Nanobody variants against UPF0235 protein I41_22830

The target is UPF0235 protein I41_22830 from Pirellulales, and the sequence shown may be one domain of it. The structures and binding effects described here are all computed; none has been measured.

Target, numbered from its first residue: MTPLESHPQGAVIRVKARPGARRNALAGHHDGALRVDVTAAPEKGKANDAIIVLLAKSFGIAKSSIELISSPANPQKRFLLAGVDLAAVEKRLSELL

Starting nanobody, numbered sequentially in the same way: QVQLQESGGGLVQAGGSLRLSCAASGRTSSINLMAWFRQTPGKEREFVAAIIWNLDILLYADSVKGRLTISRGNAKNTVSLQMNVLKPDDTAVYYCAASRNDYVKNIDYWGQGTQVTVSS

Predicted complex (target, then binder):
Amino acid sequence: MTPLESHPQGAVIRVKARPGARRNALAGHHDGALRVDVTAAPEKGKANDAIIVLLAKSFGIAKSSIELISSPANPQKRFLLAGVDLAAVEKRLSELL
Amino acid sequence: QVQLQESGGGLVQAGGSLRLSCAASGRTSSINLMAWFRQTPGKEREFVAAIIWNLDILLYADSVKGRLTISRGNAKNTVSLQMNVLKPDDTAVYYCAASRNDYVKNIDYWGQGTQVTVSS
């Protein structure tokens, strides 16, 4: 099951985060979400900002195009990738995994 | 032309650890991805982990679950695979791989493989 879904403004990616990791990583799929390791602390905001940076690098899009749209404390995080073509980001994710 | 040389394989008891290393030589300036795959008899090679050099991103297969960790080695164009809490199911030939692209499904160069055997 893909962690990506269509959105009127682009696409949404579901993320399961592991903050406080030793390295930033894309660590496969889990329960329909992309597992993401970030070195940033688990405190609200810091981990979310680090995830945005990692997603921006992974998909080659601007950090400003990525917005957390689920509640900040929700462990099942949803990020809007604004202005993207869903098929293009699906293709890119398949190249990385 | 690129050559990949693995080292560090061997026999280990379940619960133990091993560290695999791979060094790339030859025309390495074009390499953008280095990775570990593994293969058990009768199955296709299975992706384990990768580094994408130009993005400084680590990738892990769904099945790895944190026990197998890829890292840059001490020397240029070297990667390591730290293998902890090993299980008999981890028994396989482990291959180093490299690519000019960032696609784990399009590998340009393969090492000869190193056997890892985990006894119960």
């Amino acid at each position: 099951m893909t962690p990506l879904e269509s959105h009127p403004q682009g696409a949404v990616i579901r993320v399961k985060a592991r903050p406080g990791a030793r390295r930033n990583a894309l660590a496969g799929h889990h329960d329909g979400a992309l597992r993401v390791d970030v070195t940033a602390a688990p405190e609200k905001g810091k981990a979310n900002d680090a995830i945005i940076v990692l997603l921006a690098k992974s998909f080659g899009i601007a950090k400003s195009s990525i917005e957390l749209i689920s509640s900040p404390a929700n462990p099942q995080k949803r990020f809007l990738l604004a202005g993207v073509d869903l098929a293009a980001v699906e293709k890119r994710l398949s190249e990385l995994l | 032309q690129v050559q990949l040389q693995e080292s560090g394989g061997g026999l280990v008891q379940a619960g133990g650890s091993l560290r695999l290393s791979c060094a790339a030589s030859g025309r390495t300036s074009s390499i953008n991805l280095m990775a570990w795959f593994r293969q058990t008899p009768g199955k296709e090679r299975e992706f384990v982990a990768a580094i994408i050099w130009n993005l400084d991103i680590l990738l892990y297969a769904d099945s790895v679950k944190g026990r197998l960790t890829i890292s840059r080695g001490n020397a240029k164009n070297t990667v390591s695979l730290q293998m902890n809490v090993l299980k008999p199911d981890d028994t396989a030939v482990y291959y180093c791989a490299a690519s000019r692209n960032d696609y784990v499904k399009n590998i340009d160069y393969w090492g000869q493989g190193t056997q890892v055997t985990v006894s119960s």

The first variant carries two replacements, Ile52 to Leu in CDR2 and Lys105 to Leu in CDR3, and is predicted to bind worse than the starting design, which stays the incumbent. In the starting design both residues sit at the edge of the contact: Ile52 only just reaches the target's Leu96, and Lys105 lies near Ser94 and Leu97. The model finds no reliable placement for the variant, so its new contacts cannot be read. Losing the positive charge of Lys105 may matter, but the two replacements are not separated.

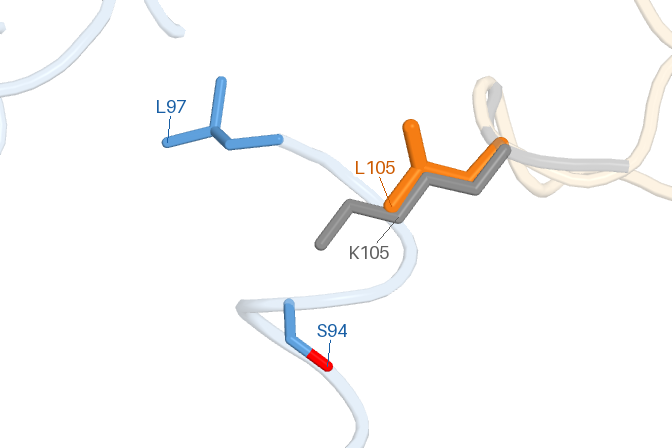
Lys105 to Leu near the target's Ser94 and Leu97, with the old side chain in gray, the new one in orange and the target residues in blue; the variant is laid onto the earlier design's pose. The close-ups each come from a single predicted structure, whose polar contacts are dashed; the text follows the consensus of the predictions, so the two can differ.

The next variant replaces Ile57 to Gln, in CDR2, and is predicted to impair binding. The incumbent is unchanged. Ile57 rests against Leu54, Lys57 and Ser58 of the target, a patch that includes a fully hydrophobic side chain. With Gln the predicted position on the target becomes uncertain. The likely reason is polarity: an amide is a poorer partner than a hydrocarbon side chain for Leu54.

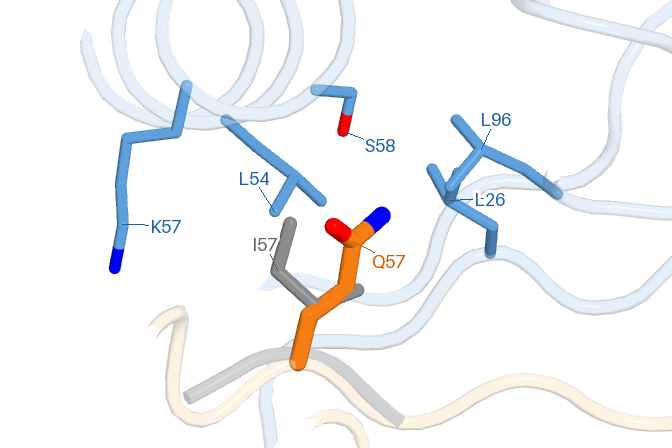
Ile57 to Gln, laid onto the earlier design's pose, with the target's Leu26, Leu54, Lys57, Ser58 and Leu96.

Two CDR2 replacements come together in the following variant, Leu55 to Gly and Leu58 to Ile, and the pair is computed to be unfavorable, so the starting design remains the incumbent. Before the change, the backbone of Leu55 hydrogen-bonds to the target's Lys57. Leu58 lies against the target's Arg23 and Ala25 and pairs backbone to backbone with Leu26. None of this can be checked in the variant, because its pose is not dependable. Glycine is flexible and could loosen a loop whose backbone makes contacts, but nothing here tells its effect from that of Ile58.

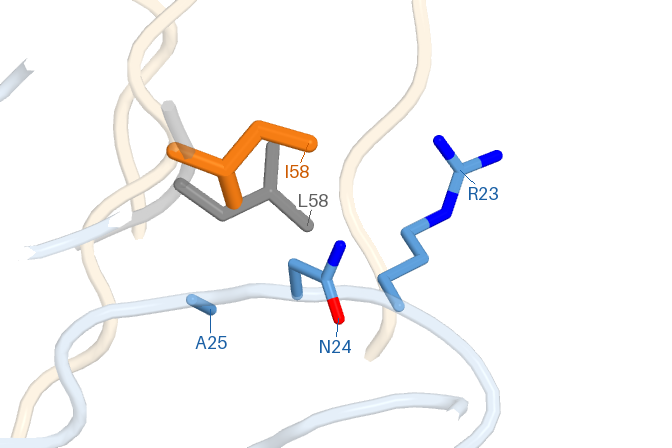
Leu58 to Ile, with the target's Arg23, Asn24 and Ala25.

Tyr103 to Asn, in CDR3, is expected to be a much stronger binder than the starting design, and it becomes the incumbent. Tyr103 packs against the target's Glu95, and Asn103 still does. Elsewhere, the side chain of the binder's Lys105 gains a hydrogen bond to the backbone of the target's Leu97. A plausible reading is that a small polar side chain suits the space beside an acidic residue better than a large aromatic ring does, although the contact at position 103 itself looks much the same on paper.

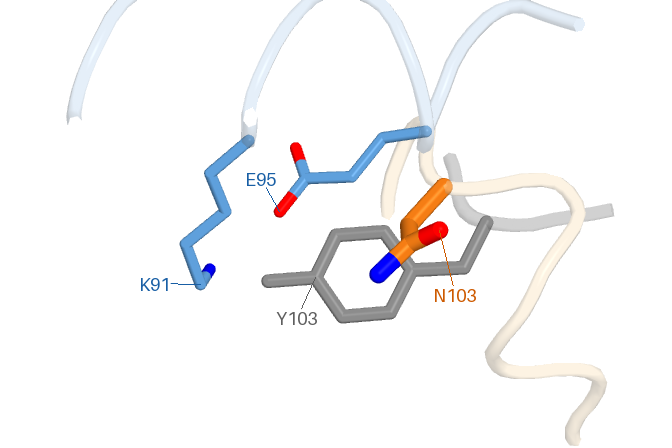
Tyr103 to Asn, with the target's Lys91 and Glu95.

Leu55 to Gln and Leu58 to Phe are then made together on the Asn103 design. The predicted binding is essentially level with the incumbent, which is kept. Gln55 retains the backbone hydrogen bond to the target's Lys57 but no longer packs on that residue. Phe58 still covers Arg23 and Ala25 and keeps its backbone pairing with Leu26, while losing the pairing with Asn24. Around them, the backbones of the binder's Asp56 and Asp102 gain hydrogen bonds to Lys57 and Arg92, and Ile57 loses its packing on Leu54. These gains and losses may simply offset each other.

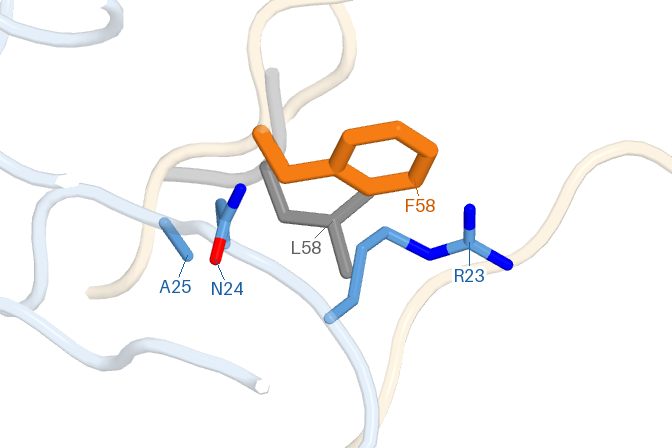
Leu58 to Phe, with the target's Arg23, Asn24 and Ala25.

Ile57 to Asn is predicted to destabilize the complex badly, and the Asn103 design stays the incumbent. In that design Ile57 packs on the target's Leu54. The Asn57 variant has no trustworthy placement, so there is no replacement contact to describe. As with Gln at this position, the probable problem is a polar amide where the neighboring target side chain is hydrophobic.

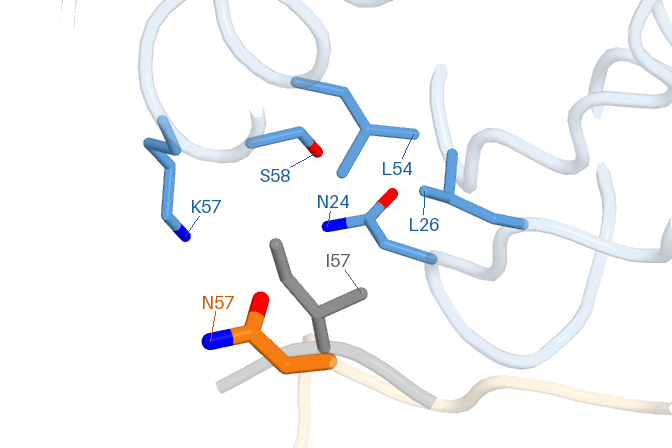
Ile57 to Asn, laid onto the earlier design's pose, with the target's Asn24, Leu26, Leu54, Lys57 and Ser58.

Asp56 to Val and Leu59 to Tyr, both in CDR2, are also tried as a pair, and the variant is expected to be a far weaker binder. The incumbent stands. Its Asp56 makes only marginal contact with the target's Lys57, whereas Leu59 packs on Leu26 and Leu96. The variant's pose is too uncertain to show what either new side chain does. Placing a bulkier, partly polar Tyr between two leucines is one possible cause, but the loss of the acidic Asp56 cannot be ruled out.

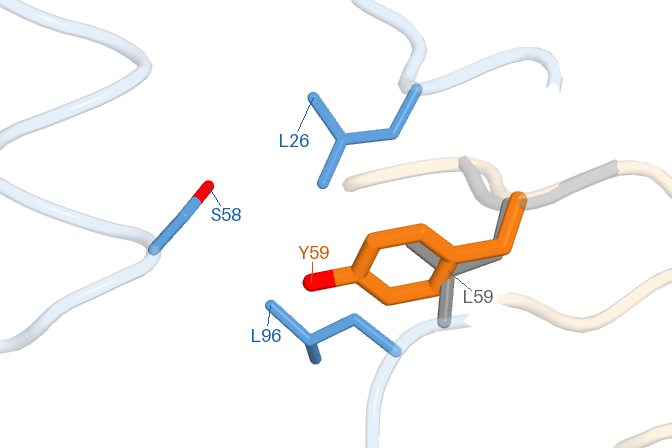
Leu59 to Tyr, laid onto the earlier design's pose, with the target's Leu26, Ser58 and Leu96.

Val104 to Thr, in CDR3, is predicted to improve binding, and the design with Asn103 and Thr104 becomes the incumbent. Val104 pairs backbone to backbone with the target's Glu95. Thr104 preserves that pairing and adds a hydrogen bond from its side chain to the backbone of the same residue. The binder's Asp62 also gains a hydrogen bond to His29, while Phe47 gives up its packing on Leu97. The simplest inference is that the hydroxyl group, which Val lacks, pays for itself here.

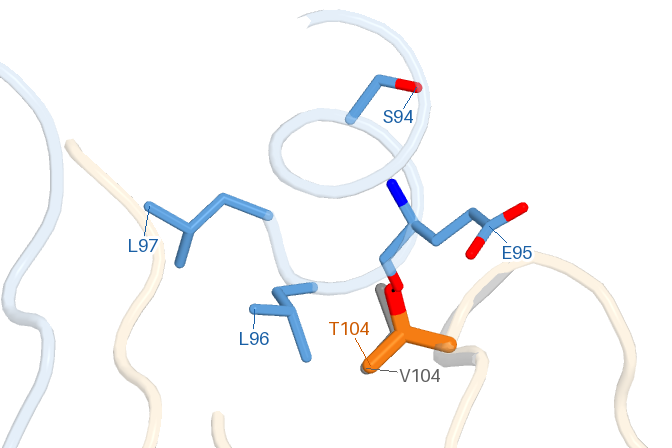
Val104 to Thr, with the target's Ser94, Glu95, Leu96 and Leu97.

Asn103 to Thr is predicted to bind worse, so Asn103 is retained in the incumbent. The contacts offer no clear explanation. Thr103 still packs on the target's Glu95 and even gains a side-chain hydrogen bond to its backbone, and the binder's Ile57 picks up packing on Lys57. Against that, Asp62 loses its hydrogen bond to His29, which is a change away from the replaced residue. An added hydrogen bond, then, does not guarantee a better prediction.

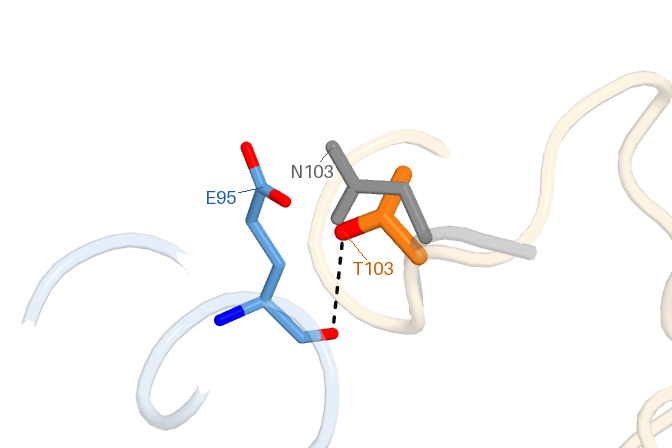
Asn103 to Thr, with the target's Glu95.

With Asp56 to Asn, the predicted binding is about the same as before, and the incumbent does not change. Both side chains make only slight contact with the target's Lys57, so removing the negative charge costs little in this setting. The larger shifts lie nearby. Ile57 gains packing on Lys57 and Ser58, while Asp62 loses its packing on His29 and its hydrogen bonds to that residue. Those opposing changes could account for the level result.

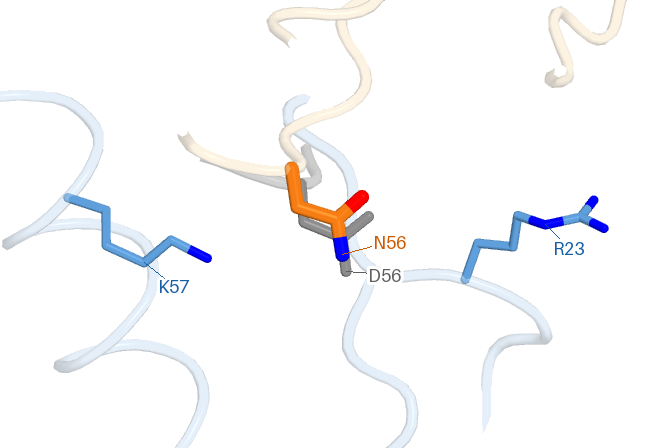
Asp56 to Asn, with the target's Arg23 and Lys57.

Ile57 to Val and Asp102 to Glu are introduced together, in CDR2 and CDR3, and the pair is predicted to stabilize the complex. The design carrying both becomes the incumbent. Val57 keeps the hydrophobic contact with the target's Leu54 and adds packing on Lys57. Glu102 maintains the salt bridge that Asp102 makes with Arg92. Asp62 turns from Gly28 and His29 to a salt bridge with Arg35, though the binder's Lys65 now sits near Arg35 with the same charge. Thr104 also gains a side-chain hydrogen bond to the backbone of Leu96. Both replacements conserve the character of the original residue, and this variant alone cannot say which one helps.

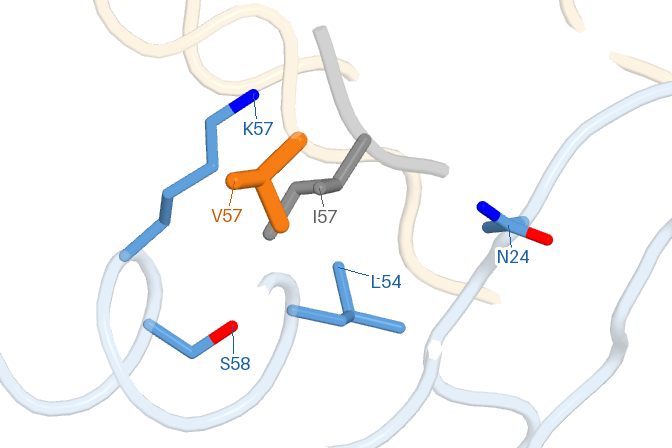
Ile57 to Val, with the target's Asn24, Leu54, Lys57 and Ser58.

Glu102 to Ser is computed to be highly unfavorable, and Glu102 stays in the incumbent. Ser102 does not leave the target's Arg92 unpartnered: it forms hydrogen bonds to that residue through both its backbone and its side chain. What disappears is the salt bridge. The binder's Asp56 also loses a salt bridge with Arg23, and Thr104 loses its hydrogen bond to the backbone of Leu96. The likely reason is charge, since a neutral hydroxyl cannot replace an acid opposite an arginine.

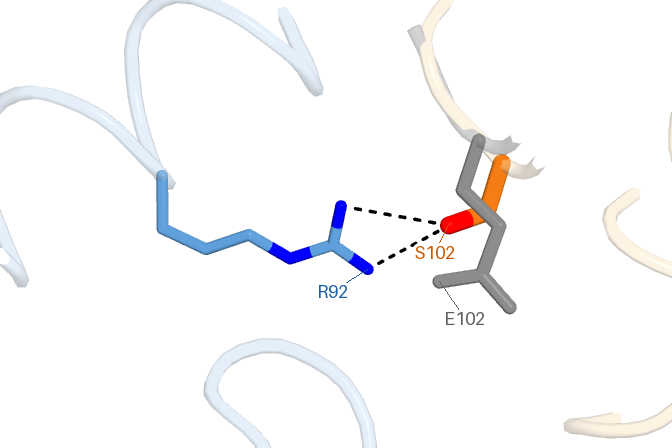
Glu102 to Ser, with the target's Arg92.

Thr104 to Trp is expected to be a weaker binder, leaving Thr104 in place. The incumbent's Thr104 pairs with the backbone of the target's Glu95, and its side chain hydrogen-bonds to the backbones of Glu95 and Leu96. Trp104 loses all of these and packs on Leu97 instead. Asp62 meanwhile trades its salt bridge with Arg35 for a hydrogen bond to the backbone of His29. Size is the probable culprit, with the large ring gaining a hydrophobic contact at the expense of the polar ones.

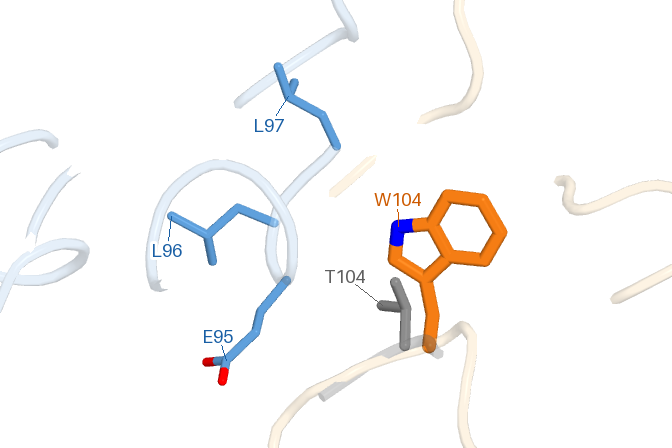
Thr104 to Trp, with the target's Glu95, Leu96 and Leu97.

Leu55 to Tyr, in CDR2, is predicted to impair binding severely, and the incumbent is kept. Leu55 contributes a backbone hydrogen bond to the target's Lys57. In the variant that bond is gone, and Tyr55 makes only fleeting contact with the same lysine. The bulk of the aromatic ring may prevent the loop from settling as closely as it does with Leu.

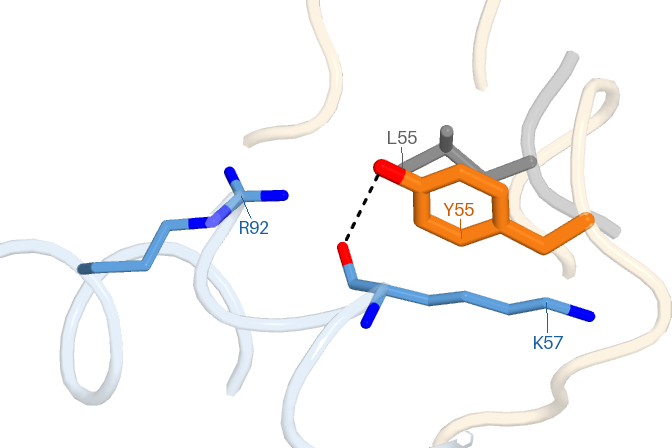
Leu55 to Tyr, with the target's Lys57 and Arg92.

Leu55 to Tyr is also combined with Lys105 to Gly, and this variant too is predicted to bind far worse than the incumbent, which is unchanged. The side chain of Lys105 hydrogen-bonds to the backbones of the target's Ser94 and Leu97, and glycine has no side chain with which to do so. The model gives no firm pose for the pair. Because Tyr55 alone already brings a large predicted loss, the share due to Gly105 remains unknown.

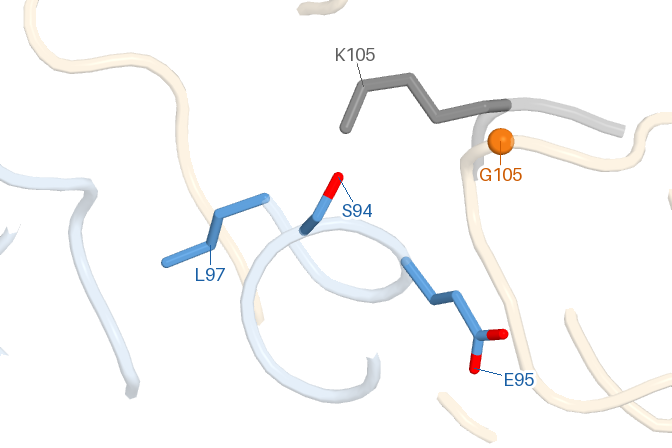
Lys105 to Gly, laid onto the earlier design's pose, with the target's Ser94, Glu95 and Leu97.

Glu102 to Asp, which restores the original residue while leaving Val57 in place, is computed to be unfavorable, so Glu102 is retained. Asp102 still forms the salt bridge with the target's Arg92, but other contacts shift. Asp56 loses its salt bridge with Arg23, Val57 its packing on Lys57, and Asp62 its salt bridge with Arg35, returning to Gly28 and His29. The extra length of Glu may suit this arrangement better. The comparison also indicates that Glu102 contributes to the predicted gain of the Val57 and Glu102 pair, while the share of Val57 stays open.

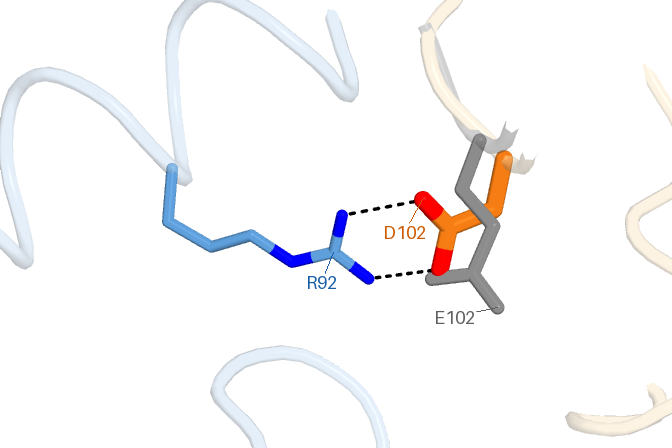
Glu102 to Asp, with the target's Arg92.

The best design overall is therefore the one with Val57, Glu102, Asn103 and Thr104, which is predicted to bind far better than the starting nanobody.

Best design: QVQLQESGGGLVQAGGSLRLSCAASGRTSSINLMAWFRQTPGKEREFVAAIIWNLDVLLYADSVKGRLTISRGNAKNTVSLQMNVLKPDDTAVYYCAASRNENTKNIDYWGQGTQVTVSS

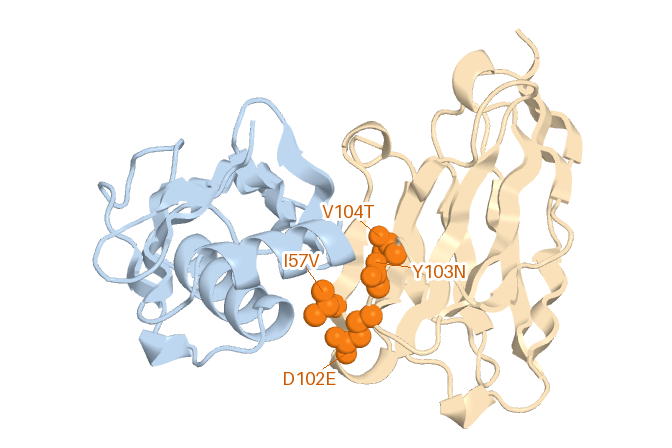
The whole final complex, with the target in pale blue, the binder in pale orange and the side chains that differ from the start as orange spheres.

What the predictions favor is a CDR2 that supplies hydrophobic contact and backbone hydrogen bonds, beside a CDR3 that supplies charge and small polar groups. At position 57, facing the target's Leu54 and Lys57, they favor a branched hydrophobic side chain: Ile and Val both appear in incumbents, while Gln and Asn are each predicted to be worse. At position 55, the backbone bond to Lys57 seems to be the feature to protect. Tyr loses it and fares badly; Gln keeps it and holds level, though only in company with Phe58. Leu58 and Leu59 cover Arg23, Ala25, Leu26 and Leu96 and are sensible to keep hydrophobic, but neither was tested alone.

In CDR3, position 102 calls for an acid opposite Arg92, with Glu favored over Asp and neutral Ser much worse. Position 103, beside Glu95, favors Asn over both Tyr and Thr, and the preference over Thr remains unexplained. Position 104 favors Thr, which is small and can hydrogen-bond to the target's backbone, over Val and the bulky Trp. Lys105 looks worth keeping for its hydrogen bonds to the backbones of Ser94 and Leu97, although both of its replacements were tested alongside another change.

The acids at positions 56 and 62 can reach Arg23 and Arg35 in the final model. Their value is less certain: Asn56 held level in an earlier background, and Asp62 was never replaced. The choices to avoid are polar amides at 57, a large aromatic at 55 or 104, and the loss of the acid at 102.